Side-chain substitutions in a minibinder against a four-helix bundle protein

The target, a four-helix bundle protein from Bacteroidota or one domain of it: MKENVILKKTFDFSLNVIKYCELLHGQKKFVISNQLLRSGTSIGANTREAQNSESKNDFIHKFKIAAKEIEETNYWLLLCQHSESYPNCEDLIQN

The starting 64-residue binder: DEIEKEVEEAAKELKETNPNSTVGLMKAFKAAIFYAEEIDKADDKDLEDLKKKVEEVLDKLLGQ

Backbone model:
């Protein structure tokens, strides 16, 4: 069911984050995997919550929360990118 | 008019990135937030109109 482009995009991103976090888990990189999973999937969750907002301030705020989670997710991915022996995550950062 | 110009510039930048990535998503969200805040300041539209306009902007930015 695809009714909202940003909901679809953030959902697909979340699925890709899950796949990468499973690779991290298989390589016993548990701490970063948990941080990345939380922040990466929170982007779509907050975007979905924005659709249910009851005020203009709440709507904008939820988008700002999602943007904050995007920044955090980017930071975790950059750490993975610059660490030895971490799986490739370039497509999650920019491709 | 100036708002629409900013949206057009954001769309141009998004064509050069993967919108399913943190860089692409950040550009989309920053543009949407900027647009929503400018509409809210310039116009006292209700919540549903704001949601619709933001969806339309995001559809243009990420559509296809």
């Amino acid at each position: 069911m695809k009714e909202n482009v940003i909901l679809k995009k953030t959902f697909d991103f979340s699925l890709n984050v899950i796949k990468y976090c499973e690779l991290l888990h298989g390589q016993k990189k548990f701490v970063i995997s948990n941080q990345l999973l939380r922040s990466g999937t929170s982007i779509g969750a907050n975007t979905r919550e924005a659709q249910n907002s009851e005020s203009k301030n709440d709507f904008i705020h939820k988008f700002k929360i999602a943007a904050k989670e995007i920044e955090e997710t980017n930071y975790w991915l950059l750490l993975c990118q610059h660490s030895e022996s971490y799986p490739n995550c370039e497509d999650l950062i920019q491709n | 008019d100036e708002i629409e110009k900013e949206v057009e510039e954001a769309a141009k930048e998004l064509k050069e990135t993967n919108p399913n990535s943190t860089v692409g998503l950040m550009k989309a969200f920053k543009a949407a937030i900027f647009y929503a805040e400018e509409i809210d300041k310039a116009d006292d539209k209700d919540l549903e109109d704001l949601k619709k306009k933001v969806e339309e902007v995001l559809d243009k930015l990420l559509g296809q």

The site was a largely hydrophobic helical surface that included target Ile6, Phe13, Phe59, Ile60, Phe63 and Ile70, bordered by Lys9, Lys56, Lys64 and the C-terminal tail. The binder met it with its second and third helices and adjoining loops. All structures and binding effects here were model predictions, and experiments might show otherwise.

The first variant combined p.Glu37Tyr and p.Leu62Ala. Binder Glu37 had lain against target Ile60 and formed a salt bridge with Lys64, while binder Leu62 had covered target Val5, Ile6 and Lys9. The model expected binding to fall sharply. Tyrosine only grazed Ile60, and alanine hardly reached its neighbours. Losing either the charge pair or the hydrophobic cover could have been responsible.

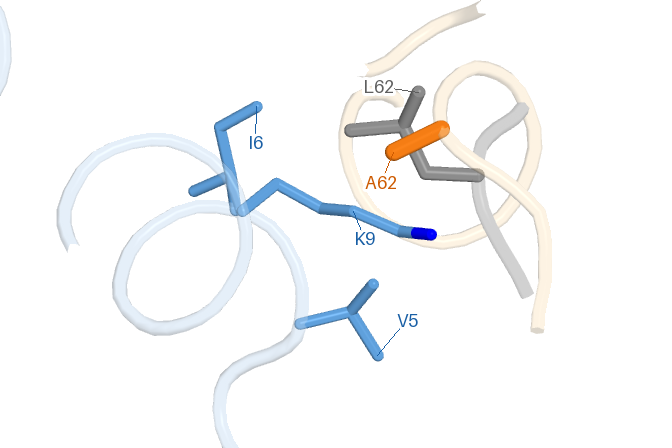
The p.Leu62Ala substitution near target Val5, Ile6 and Lys9, with the old side chain gray, the new one orange and target residues blue. Here and below, any dashes link polar atoms that lie close in one sampled model; the text follows the consensus of the predictions, so the two can differ.

Next, p.Leu25Ile and p.Leu58Val replaced leucines that touched target Phe13 and Ile70, and Ile6 and Phe63, respectively. In silico, affinity declined relative to the starting design. Ile25 kept its partners, but Val58 no longer reached Phe63. The shorter side chain, or the poorer fit of beta-branched residues in helices, may have mattered.

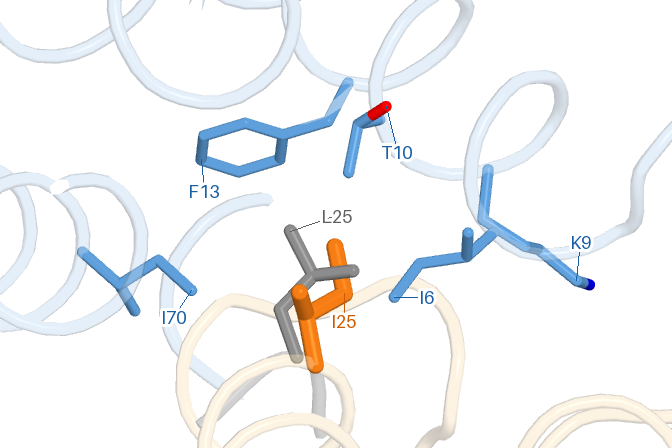
Binder p.Leu25Ile with target Ile6, Lys9, Thr10, Phe13 and Ile70.

The pair p.Lys51Glu and p.Val54Ala altered the third helix. Binder Lys51 had hydrogen-bonded to the backbone of target Gln51 and Ser53 and touched Phe59, and binder Val54 had rested on target Phe59 and Phe63. The change was predicted to decrease affinity greatly. Both new residues retained only Phe59. Glutamate cannot donate hydrogen bonds to carbonyls as lysine does, and alanine probably left a gap beside Phe63.

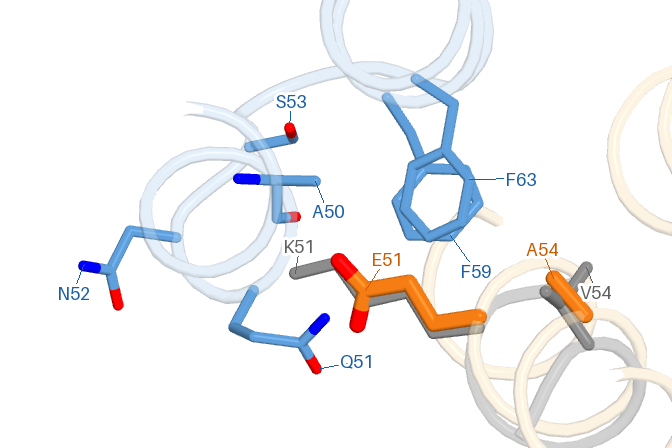
Binder p.Lys51Glu and p.Val54Ala with target Gln51, Ser53, Phe59 and Phe63.

Then came p.Asn20Ser and p.Asp40Val. Binder Asn20 had only brushed target Lys9, Asp12, Phe13 and Asp91, while binder Asp40 had formed a salt bridge with target Lys56. There was reason to expect stronger binding, and this variant became the working design. Ser20 hydrogen-bonded to the backbone of target Lys9, Val40 lay against target Lys56 and Ile60, and binder Asp43 took up a salt bridge with Lys56. Either the new hydrogen bond or the added nonpolar contact may have helped.

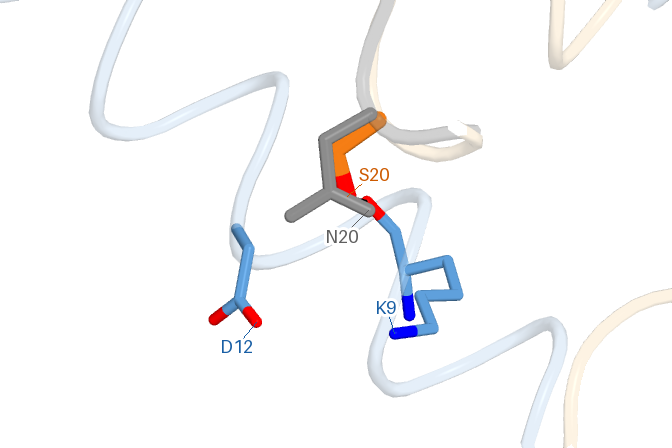
Binder p.Asn20Ser with target Lys9 and Asp12.

The substitutions p.Thr22Val and p.Asp43Gly removed that bridge and a threonine that sat against target Phe13, Thr73 and Asn74, hydrogen-bonding to Asn74 and the tail backbone. The variant was predicted to bind about as well, and the working design stayed. Gly43 made no lasting contact. Val22 lost the hydroxyl's bonds but reached target Ile70, Leu77 and Ile93, perhaps in compensation.

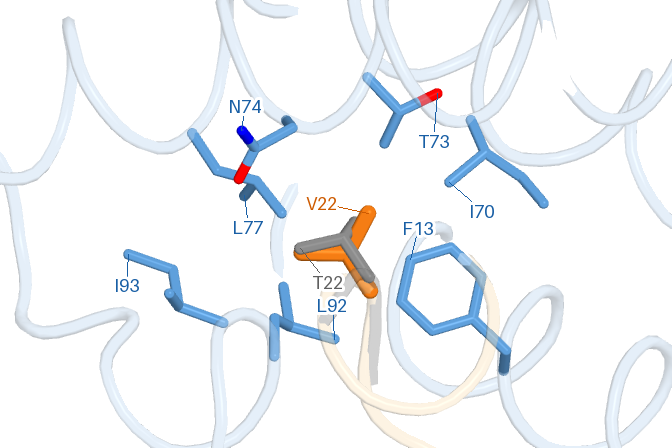
Binder p.Thr22Val with target Phe13, Ile70, Asn74, Leu77 and Ile93.

With p.Leu25Lys and p.Phe29Leu, the changes fell on the leucine beside target Phe13 and Ile70 and on a ring nestled among target Ile6, Thr10, Thr47, Phe63, Ala66 and Ile70. The variant was modelled as binding far less well than the working design. It could not be placed reliably, so its contacts were unknown. Both burying a charge and shrinking the ring were plausible causes.

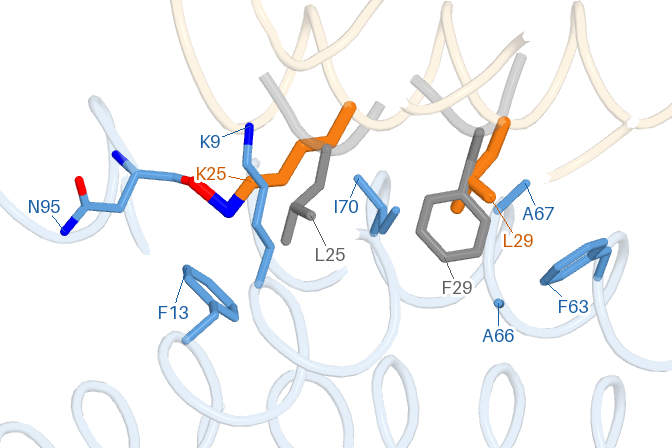
Binder p.Phe29Leu and p.Leu25Lys with target Phe13, Phe63, Ala66 and Ile70.

Another variant carried p.Ser21Asn and p.Leu50Trp. Binder Ser21 had touched target Ile93 and Gln94, hydrogen-bonding to the Ile93 backbone, and binder Leu50 had touched target Lys56 and Phe59. The model expected a steep fall in binding. Asn21 bonded to the Gln94 backbone instead, Trp50 added target Ile60, and binder Asn18 lost its hold on the tail. The larger side chains may have disturbed the fit despite their new contacts.

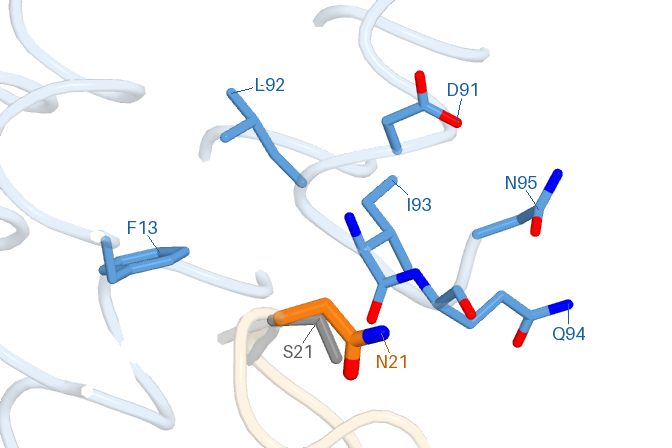
Binder p.Ser21Asn with target Leu92, Ile93, Gln94 and Asn95.

The substitutions p.Ser21Leu and p.Thr22Arg replaced both hydroxyl residues facing the target's tail. In silico, affinity was on par with the working design, which was retained. Leu21 met target Lys9, Phe13 and Asn95, and Arg22 kept a hydrogen bond to target Asn74. New packing possibly offset the backbone bonds lost along the tail.

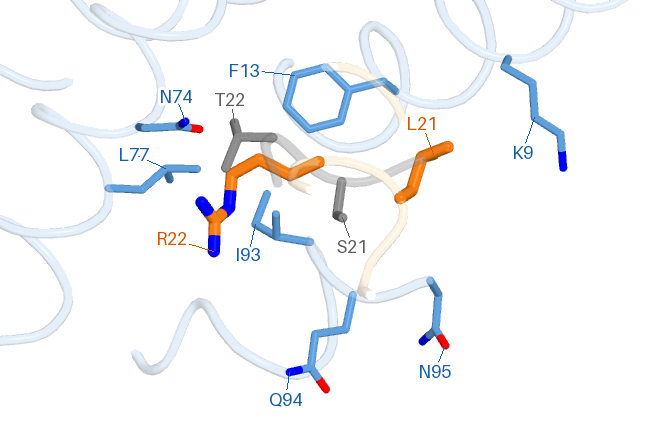
Binder p.Thr22Arg and p.Ser21Leu with target Lys9, Phe13, Asn74 and Asn95.

The single substitution p.Thr17Val changed a binder loop residue that only skimmed target Gln94. It increased predicted affinity and was carried forward. Valine hardly touched Gln94 either, and small shifts elsewhere did not explain the gain.

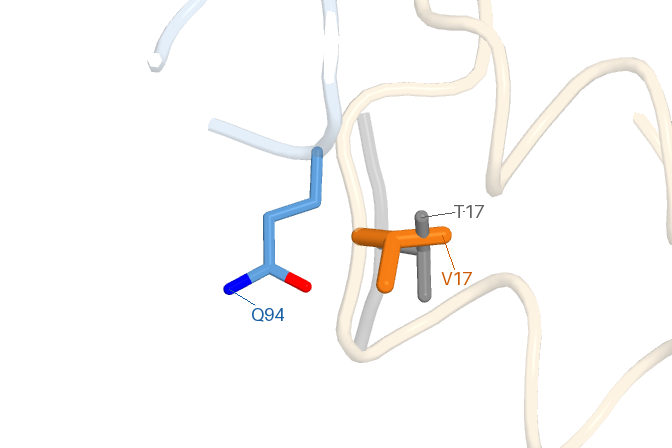
Binder p.Thr17Val with target Gln94.

Next were p.Lys45Val and p.Leu47Val. The backbone of binder Lys45 had hydrogen-bonded to target Lys56, and binder Leu47 had lain along target Glu54, Ser55 and Lys56. Stronger binding was expected, and both substitutions joined the working design. The valines preserved those contacts, while binder Leu50 regained target Ile60 and the bridge from binder Asp43 disappeared. Removing a positive charge near Lys56, or seating the third helix more closely, may have helped.

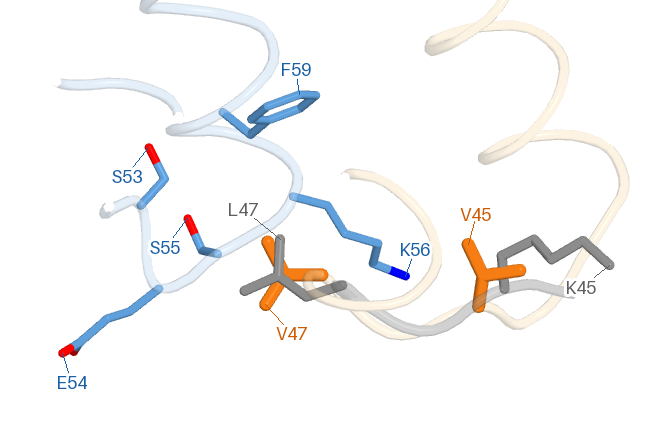
Binder p.Leu47Val and p.Lys45Val with target Glu54, Ser55 and Lys56.

The pair p.Ala36Gly and p.Leu62Ile replaced an alanine against target Ile60 and a leucine that now touched only target Val5. The variant was predicted to bind about equally well and was not adopted. Gly36 scarcely met Ile60, whereas Ile62 reached target Val5, Ile6 and Lys9, so a loss and a gain may have cancelled.

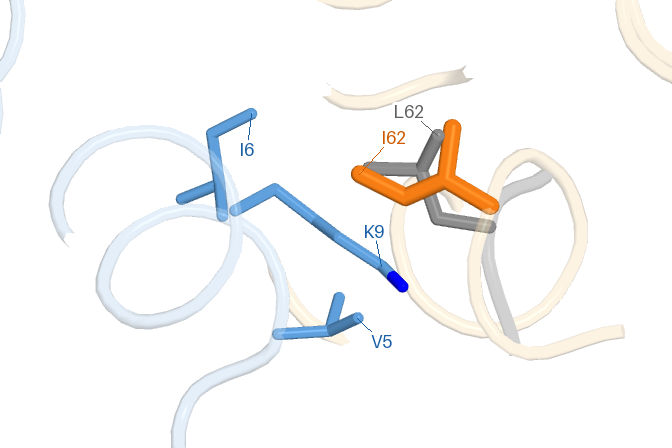
Binder p.Leu62Ile with target Val5, Ile6 and Lys9.

The substitutions p.Leu25Thr and p.Leu58Ala returned to the leucines that contacted target Phe13 and Ile70, and Ile6 and Phe63. Modelled binding was far weaker than for the working design. Thr25 kept only Ile70 and Ala58 only Ile6. Each had let go of a target phenylalanine, probably leaving the hydrophobic centre underfilled.

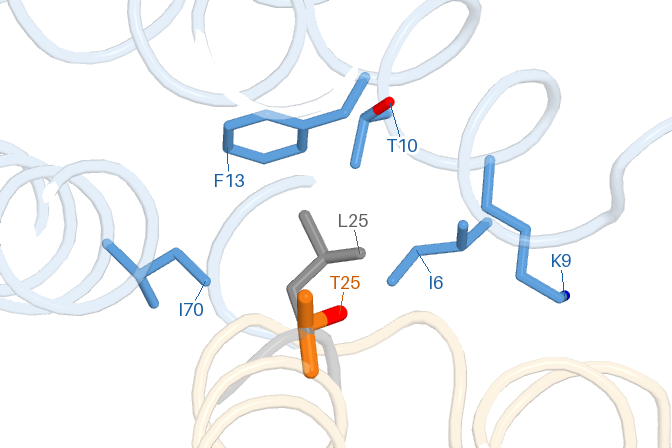
Binder p.Leu25Thr with target Ile6, Thr10, Phe13 and Ile70.

On its own, p.Thr22Val again removed the hydroxyl that bonded to target Asn74 and the Ile93 backbone. The model expected binding to hold, and the working design kept threonine. Valine added contact with target Leu77 and Ile93 and retained the backbone bond to Leu92. Nonpolar contact apparently could stand in for the hydroxyl's bonds here.

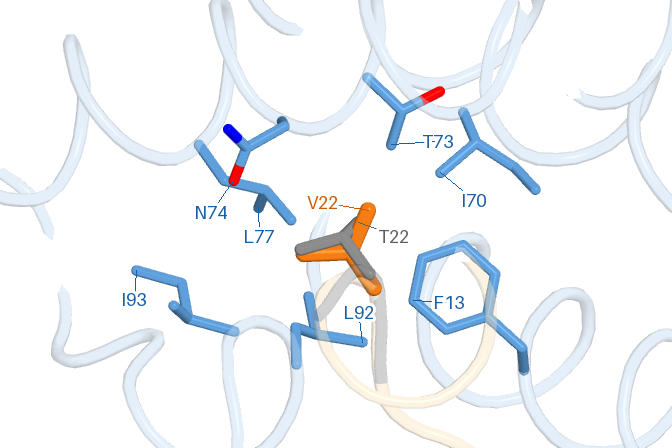
Binder p.Thr22Val with target Phe13, Asn74, Leu77, Leu92 and Ile93.

In the variant with p.Ser21Met and p.Leu62Arg, the old residues had touched target Ile93 and Gln94, and target Val5, respectively. In silico, affinity declined steeply. Met21 shifted to target Leu92 and Asn95, and binder Asn18 and Ser20 each lost a hydrogen bond. Arg62 sat close to target Lys9, so charge repulsion may have compounded the disturbed loop.

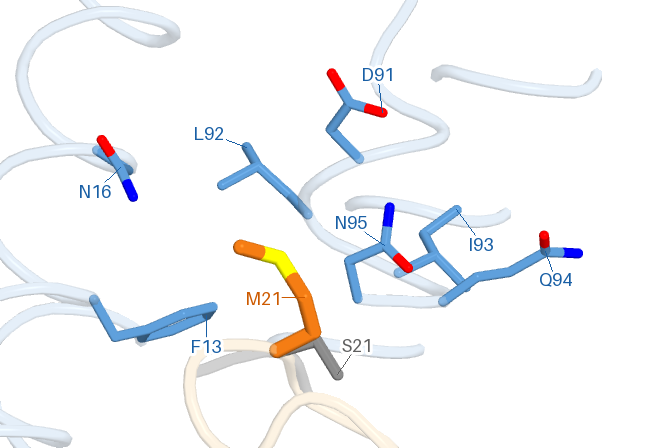
Binder p.Ser21Met with target Leu92, Ile93, Gln94 and Asn95.

Then p.Leu25Ile, at the position facing target Phe13 and Ile70, was paired with p.Ala36Met, where alanine had met target Ile60. The change was predicted to lower affinity greatly. Ile25 kept its partners, and Met36 touched target Phe59, Ile60 and Phe63, yet binder residues 20 to 22 lost contacts. Methionine may have crowded the interface, although isoleucine, present in an earlier unfavorable variant, could have shared the blame.

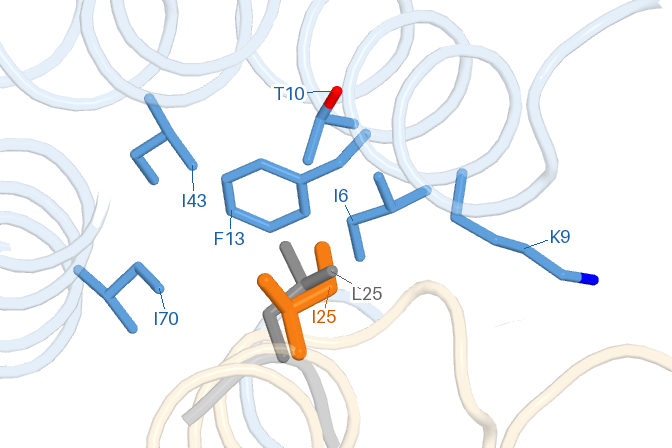
Binder p.Leu25Ile with target Thr10, Phe13, Ile43 and Ile70.

The substitutions p.Val23Ala and p.Asp59Glu replaced a valine against target Ile93 and Gln94 and an aspartate now bridged to target Lys2. Binding was expected to be neither stronger nor weaker, leaving the working design unchanged. Glu59 lost the bridge and only brushed target Val5. Ala23 lost its packing against Ile93 but kept the backbone hydrogen bond, which may have mattered more.

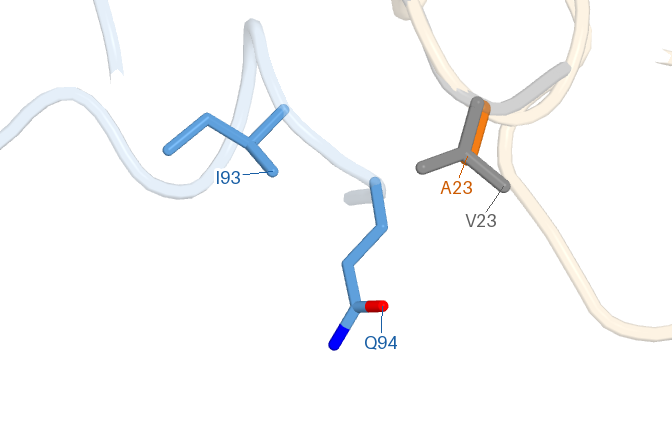
Binder p.Val23Ala with target Ile93 and Gln94.

The pair p.Ser21Pro and p.Ile33Leu changed the serine bonded to target Ile93 and an isoleucine against target Phe63 and Lys64. The variant was predicted to bind much worse. Pro21 touched target Leu92 and Gln94 without that bond, neighbouring loop contacts vanished, and Leu33 lost Phe63. A loop distorted by proline or poorer coverage of Phe63 could each account for this.

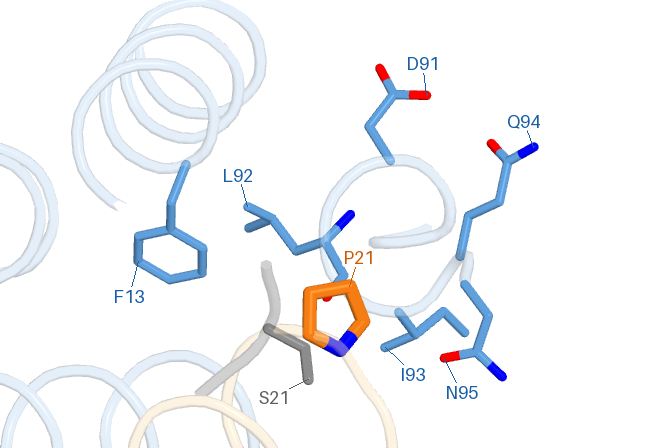
Binder p.Ser21Pro with target Leu92, Ile93, Gln94 and Asn95.

The best design carried p.Thr17Val, p.Asn20Ser, p.Asp40Val, p.Lys45Val and p.Leu47Val. It had a confidently modelled interface and was predicted to bind far better than the start.

Its sequence: DEIEKEVEEAAKELKEVNPSSTVGLMKAFKAAIFYAEEIVKADDVDVEDLKKKVEEVLDKLLGQ

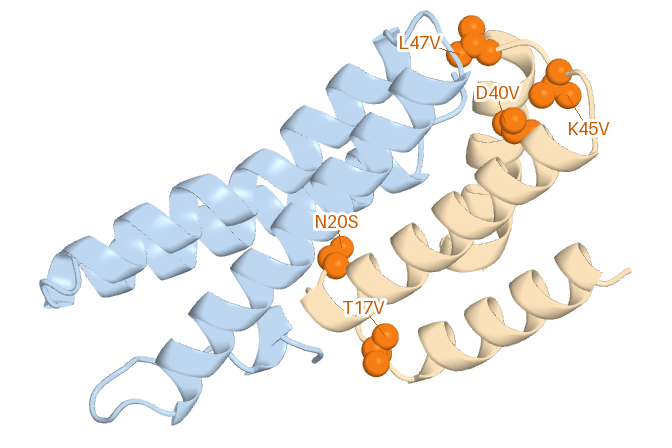
The whole final complex, with the target pale blue, the binder pale orange and the side chains that differ from the start as orange spheres.

The predictions favored a well-fitted hydrophobic centre: binder Leu25 against target Phe13 and Ile70, and binder Phe29, Ile33, Val54 and Leu58 around target Phe63. Around it, they favored binder Lys51 bonding to the target backbone, Glu37 beside target Lys64, leucine or isoleucine at binder position 62, and a loop with Ser20 and Ser21 hydrogen-bonded to target Lys9 and the tail. Near target Lys56, valines at binder positions 40, 45 and 47 suited the model, and a salt bridge appeared dispensable. Valine at binder position 17 helped for unclear reasons, while positions 22, 23 and 59 tolerated change.

The predictions argued against shrinking or charging the central side chains, adding bulk at binder positions 36 or 50, placing a positive charge at 62, and putting asparagine, methionine or proline at 21. These warnings came from paired substitutions, so the share of each remained uncertain.